User: What surface does the binder cover? The target is a DUF4390 domain-containing protein from Gammaproteobacteria, possibly a single domain of it, and the binder is a 63-residue minibinder.

Target sequence: MGFIMPSCLKHKRLGIITLLFSLSSQQVCSAEFAASIPHVNITLQGSNHELNADIVYRLSPIAKEALENGIPLNWSVHIKIQQAGIFYDTTITESILSYQMQNHALLNLYSVEQAEPSSKNMFSSLTAALNYMSTLRNFHLIDQRLLQSGIKYLVAIRIQFNRETLPTPLRPMSYFNPQWALSSPWTLWQLQN

Starting binder: SEAREALYQALQRAFGGIDDEIFLRILRRHGFSESAQRFAMRLFREHLQMRDQLRAELEALRQ

This is the structural model for those sequences.
């Protein structure tokens, strides 16, 4: 199972990555600005499995500059519960949390807008806006009564930057410049049942 | 090499036939502010420079 397939750094760090690749054929390309999920804790509260997670977003200089020029940036947090199988894993549920960040330069504020539940929150700094999107607390995963005894379950989590939500003239560039590689790989966590 | 040729061809497919005047008109049609236009024009020119550098490298490899 592979989490990271297309990302290679092509810009100011290209020489370093190319050199390391030349010296070691085992080098795995990594995106300098990839998001990450450093901490995950899954608890059972009553019959509810709940997710607690910390997320780190790494805005590249180009992404930050786009935001400062009023271009909205969109991320999704994808959370899947998978039943582990002998030959393949089966997705049982999927939850998606969507965030749109926008700079309102005339107000000196950043907004973070969510679709579900619908909300719009205003922040006085980019750091505060990012921190709002950086935590999941007591997120409902699944009722334990829906799980079968003796079956292994996995929770798969990914942060996706949604290039397709960029204004149309910028979309082609977003696929060529690794400073737009803002997503995370999929990470897997065992669900204890 | 093959990876550089593929990237060059992709840049040509995306941006071939588009000069600064055409791209700026597209930005204005999409309602970009003046500052967003300057930002987007800088990115566009950087991608054209990347394409031109790739072409030069590929031509040198054929010598």
């Amino acid at each position: 199972m592979g989490f990271i397939m297309p990302s290679c750094l092509k810009h100011k760090r290209l020489g370093i990555i190319t050199l390391l690749f030349s010296l070691s054929s085992q080098q795995v390309c990594s995106a300098e600005f990839a998001a990450s999920i450093p901490h995950v804790n899954i608890t059972l509260q009553g019959s509810n499995h709940e997710l607690n997670a910390d997320i780190v977003y790494r805005l590249s200089p180009i992404a930050k500059e786009a935001l400062e020029n009023g271009i909205p940036l969109n991320w999704s947090v994808h959370i899947k519960i998978q039943q582990a199988g002998i030959f393949y894993d089966t997705t049982i549920t999927e939850s998606i949390l969507s965030y749109q960040m926008q700079n309102h330069a005339l107000l000196n504020l950043y907004s973070v807008e969510q679709a579900e539940p619908s909300s719009k929150n205003m922040f006085s700094s980019l750091t505060a806006a990012l921190n709002y999107m950086s935590t999941l607390r007591n997120f409902h995963l699944i009722d334990q009564r829906l799980l079968q005894s003796g079956i292994k379950y996995l929770v798969a989590i990914r942060i996706q930057f949604n290039r397709e939500t960029l204004p149309t003239p910028l979309r082609p560039m977003s696929y060529f410049n690794p400073q737009w590689a803002l997503s995370s790989p999929w990470t897997l966590w065992q669900l204890q049942n | 090499s093959e990876a550089r040729e593929a990237l060059y061809q992709a840049l040509q497919r995306a941006f071939g036939g588009i000069d600064d005047e055409i791209f700026l008109r597209i930005l204005r049609r999409h309602g970009f502010s003046e500052s967003a236009q300057r930002f987007a024009m800088r990115l566009f020119r950087e991608h054209l420079q990347m394409r031109d550098q790739l072409r030069a490298e590929l031509e040198a490899l054929r010598q």

Model: It covers a largely hydrophobic, mostly helical patch. The target's F176 meets the binder's first helix, P169 its second, and I62, E65, A66 and N69 its third, while M173 touches all three. Every structure and binding effect here is computed, not measured.

User: Is F15M/S35D deleterious to binding of the target?

Model: Yes, it is predicted to be severely deleterious. The binder's F15 lies against the target's P172, M173 and F176, and S35 hydrogen-bonds to the target's N69. This candidate trades a ring for a flexible chain and a hydroxyl for a charge. No reliable binding mode emerges, and the two effects cannot be separated.

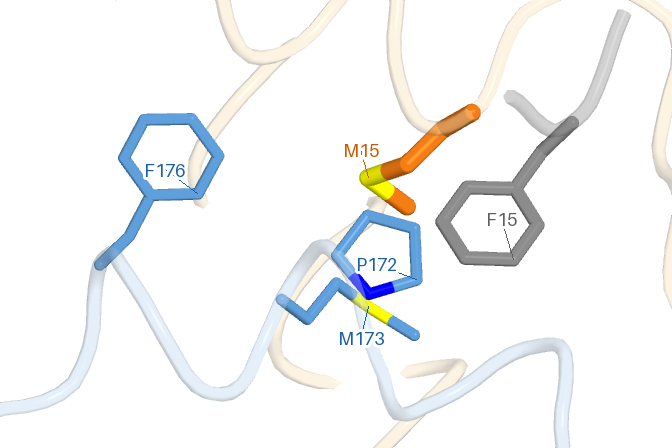
F15M beside the target's P172, M173 and F176, with the old side chain gray, the new one orange and target residues blue. These views use one predicted model apiece and draw its polar contacts as dashes; only those that persist from model to model count as bonds in the text.

User: Does the S35Y variant retain less affinity than the running best, still the starting design?

Model: Yes, far less, by prediction. Serine makes its hydrogen bond to the target's N69 at short reach. Tyrosine carries its hydroxyl at the far end of a ring, which probably does not fit, though the complex is too uncertain to show this.

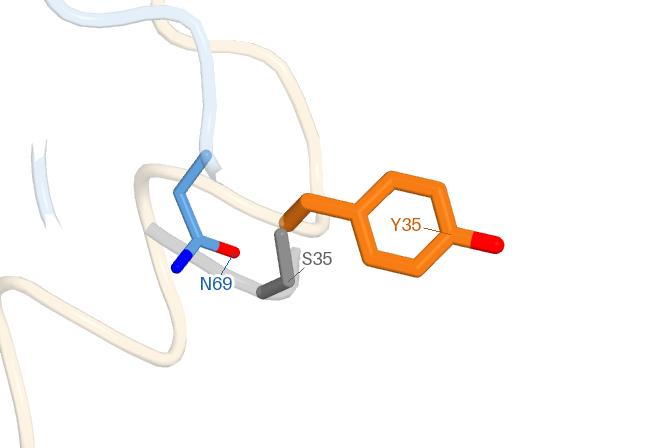
S35Y and the target's N69.

User: Is F15L favourable or unfavourable for binding?

Model: Unfavourable, as modelled. Where phenylalanine reaches the target's P172, M173 and F176, leucine only grazes M173. The binder repositions, its H47 gaining a hydrogen bond to the target's N177 and its F32 losing the target's L170. Hydrophobicity alone seems insufficient without the ring's breadth.

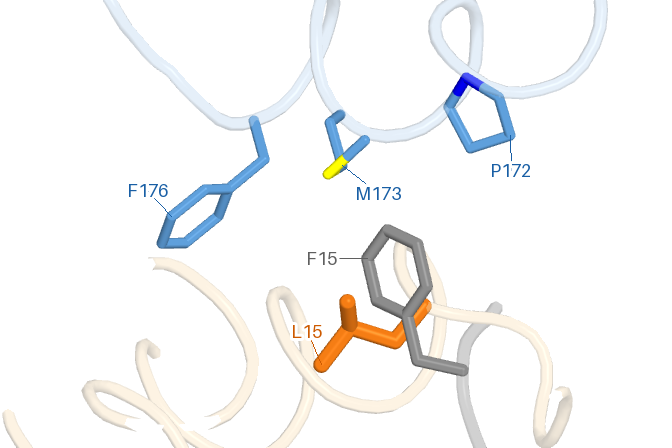
F15L with the target's P172, M173 and F176.

User: Where does A10V fall: stronger binder, weaker binder or no change?

Model: A much weaker predicted binder, with no dependable placement. A10 in the first helix rests against the target's F176. Valine branches close to the backbone, so it may crowd that ring, and it also suits helices less well than alanine.

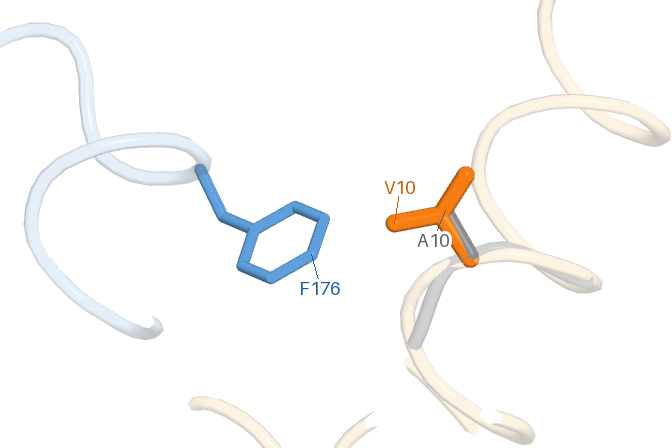
A10V near the target's F176, with the variant overlaid on the earlier design's pose.

User: What's the binding outcome of L7F/F39Y?

Model: A large predicted reduction. The binder's L7 touches the target's F176, and its F39 sits against the target's E65, A66 and I71. Both side chains grow, and the candidate finds no convincing fit. The pair alone cannot tell us which substitution is responsible.

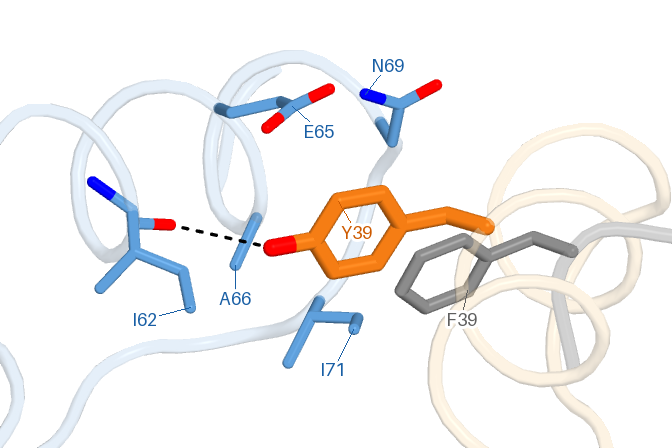
F39Y among the target's I62, E65, A66, N69 and I71.

User: How does F39N fare compared with the running best?

Model: It is expected to fare far worse, and its position on the target is unresolved. Asparagine is small and polar, so it presumably cannot replace the ring's cover of the target's A66, I71 and the carbon chain of E65.

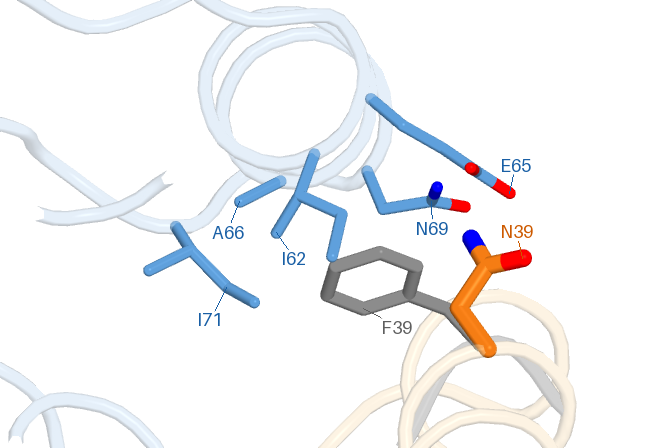
F39N overlaid on the earlier design's pose, with the target's I62, E65, A66, N69 and I71.

User: Does L43F harm binding?

Model: Yes, the prediction is plainly worse. L43 in the third helix contacts the target's I62 and M173. Phenylalanine keeps these and adds N177 and W180, while the binder's F39 also reaches I62. The added contacts do not explain the decline, though the rigid ring might fit less comfortably.

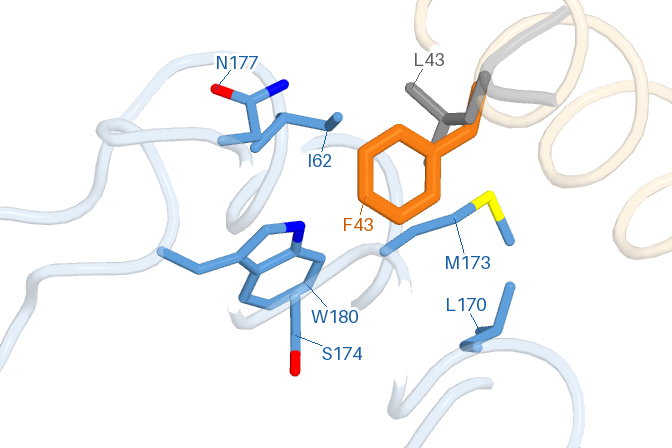
L43F with the target's I62, M173, N177 and W180.

User: Does the A40G variant retain less affinity than the running best?

Model: No, its computed affinity is about the same. Alanine and glycine alike only brush the target's L170 and M173, so the methyl group apparently contributes little. The binder's F15 loses touch with the target's P172, and the substitution is not kept.

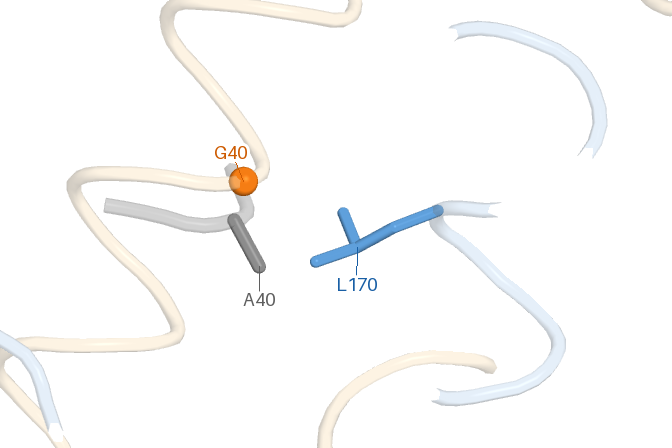
A40G next to the target's L170.

User: Is L7F by itself favourable or unfavourable?

Model: Strongly unfavourable in the prediction, with no trustworthy complex. Leucine's place against the target's F176 may be too tight for a ring. L7F is therefore enough to account for the L7F/F39Y result, leaving the effect of F39Y unknown.

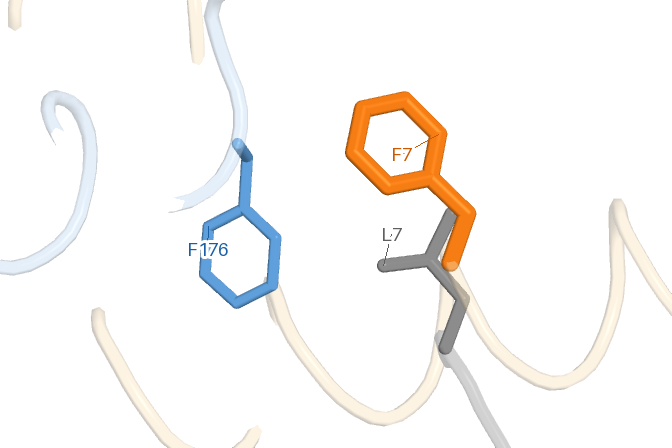
L7F beside the target's F176.

User: How would you sort H47Y: stronger, weaker or no change?

Model: No real change in modelled binding. Like histidine, tyrosine here in the third helix lies against the target's M173 and F176, and it adds hydrogen bonds to the M173 backbone and to N177. The binder's L7 and Q53 pick up the target's L20 and I16, respectively, but its F15 loses F176. Gains and losses may cancel, and the starting design remains the running best.

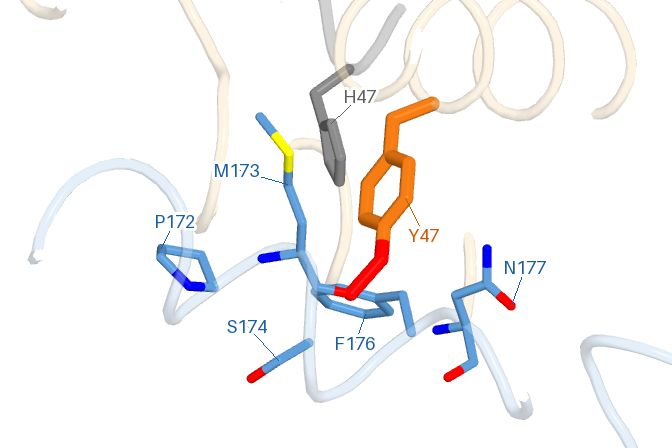
H47Y with the target's M173, F176 and N177.

User: What does L11Y do to binding?

Model: It brings a predicted improvement and becomes the running best. Both leucine and tyrosine at this first-helix position contact the target's F176, so no new partner explains the gain. A plausible reason is that one aromatic ring meets another over a broader surface.

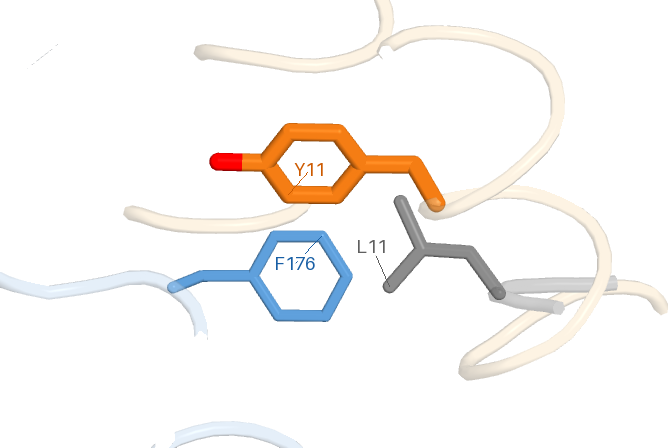
L11Y alongside the target's F176.

User: How does S35Q/F39Y compare with that new running best?

Model: It fares far worse computationally, without a credible binding mode. In the running best, S35 hydrogen-bonds to the target's N69, and F39 touches E65, A66, N69 and I71. Glutamine may be too long, which would fit the other poor candidates with larger residues at 35, but again neither substitution is isolated.

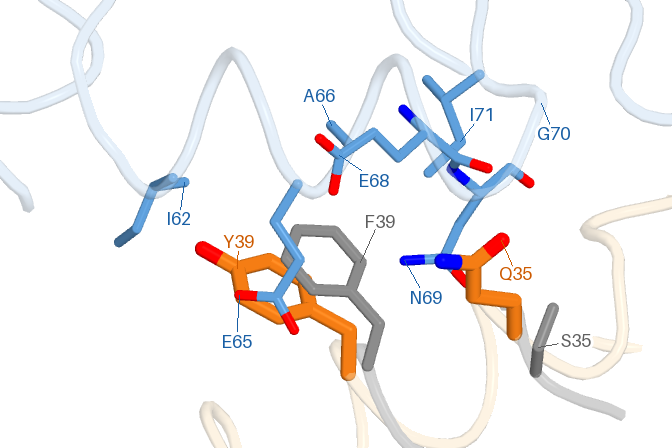
S35Q/F39Y overlaid on the earlier design's pose, near the target's E65, A66, N69 and I71.

User: Is R42Y deleterious?

Model: Yes, heavily so by prediction. R42 in the third helix forms a salt bridge with the target's E65. Tyrosine has no positive charge to offer, and losing that pairing is a likely reason the candidate has no well-defined placement.

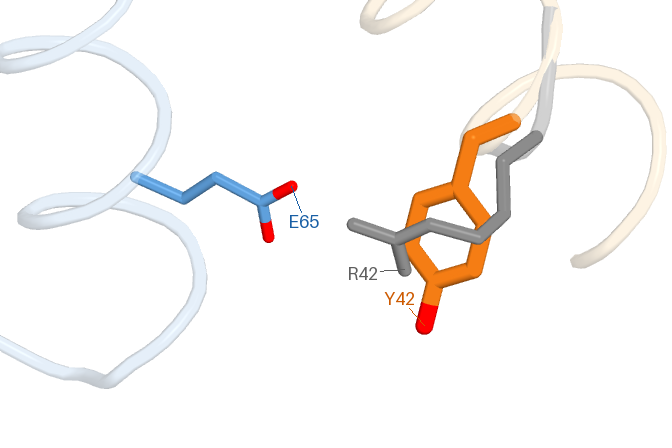
R42Y and the target's E65.

User: Does the H47L variant retain less affinity than the running best?

Model: No, it is predicted to hold more, and H47L is carried forward with L11Y. In the L11Y design, H47 hydrogen-bonds to the backbone of the target's M173 and touches M173 and F176. Leucine gives up the bond but keeps both neighbours, and the binder's F44 now meets M173. Since tyrosine's hydrogen bonds brought no net gain either, nonpolar fit seems to matter more here.

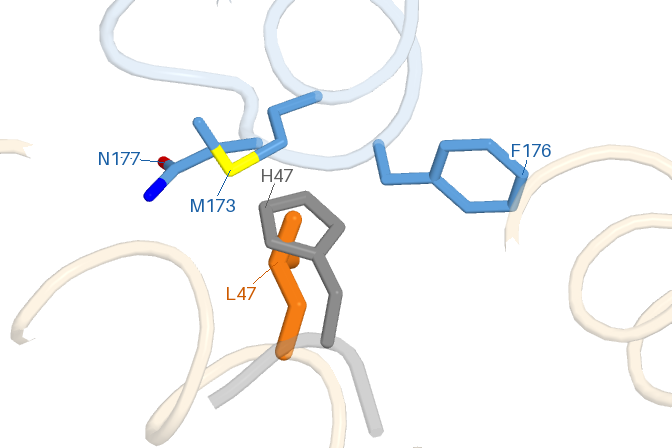
H47L with the target's M173, F176 and N177.

User: Is F23Y/F39W favourable or unfavourable?

Model: Favourable, as computed, and both substitutions are kept. In the second helix, Y23 preserves phenylalanine's contacts with the target's P169 and M173, and adds a hydrogen bond to the P169 backbone. W39 retains the target's E65, A66, N69 and I71, extends to L170 and W180, and hydrogen-bonds to E65.

The binder's F32 also gains the target's I71, and its A36 meets N69 with a backbone hydrogen bond, although F44 leaves M173. Both new rings combine hydrophobic surface with a hydrogen-bond donor, which may explain the gain, but neither can be credited alone.

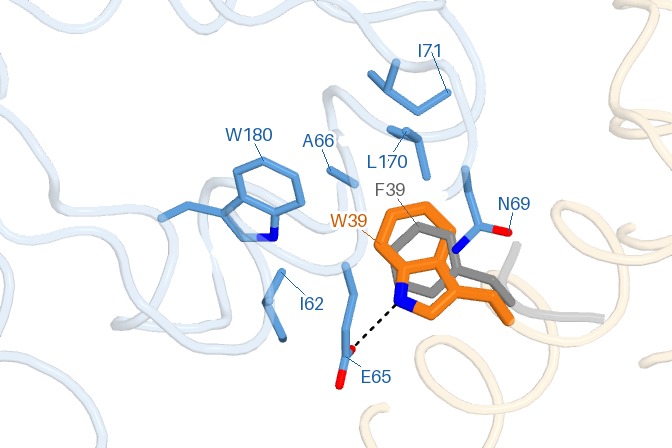
F39W among the target's E65, A66, N69, I71, L170 and W180.

User: Which design is best overall?

Model: The one carrying L11Y/F23Y/F39W/H47L. It is predicted to bind far better than the start, with a confidently modelled interface.

Final binder: SEAREALYQAYQRAFGGIDDEIYLRILRRHGFSESAQRWAMRLFRELLQMRDQLRAELEALRQ

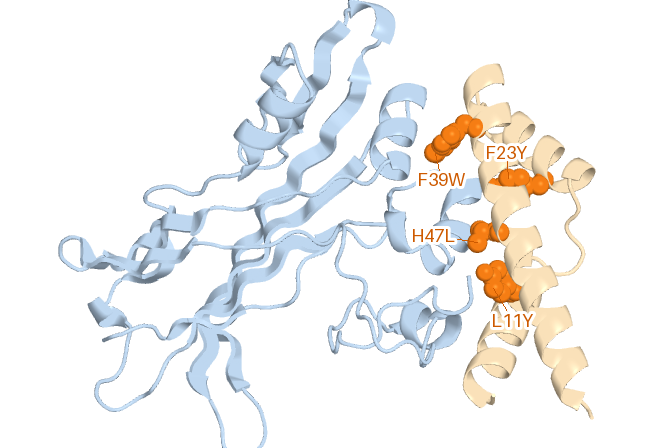
The final complex, with the target pale blue, the binder pale orange and side chains that differ from the start as orange spheres.

User: What does this target want from a binder?

Model: The predictions favor a closely fitted hydrophobic face. Around the target's F176, that means leucine at binder position 7, alanine at 10, tyrosine at 11 and phenylalanine at 15. Against the target's M173, they favor leucine at 43 and 47. The binder's I26, L27, H30 and F32 cover the target's P169, though none is varied here.

Polar groups are favored where they reach a particular partner: a small serine at 35 for the target's N69, and a positive arginine at 42 for its E65. Tyrosine at 23 and tryptophan at 39 are favored as a pair, supplying both packing and hydrogen bonds.

The predictions argue against extra bulk at 7, 10, 35 and 43, replacing the ring at 15, a small polar residue at 39, and removing the charge at 42. They also caution against choosing by contacts alone, since L43F adds partners yet is modelled as weaker, while H47L gives up a hydrogen bond and is modelled as stronger.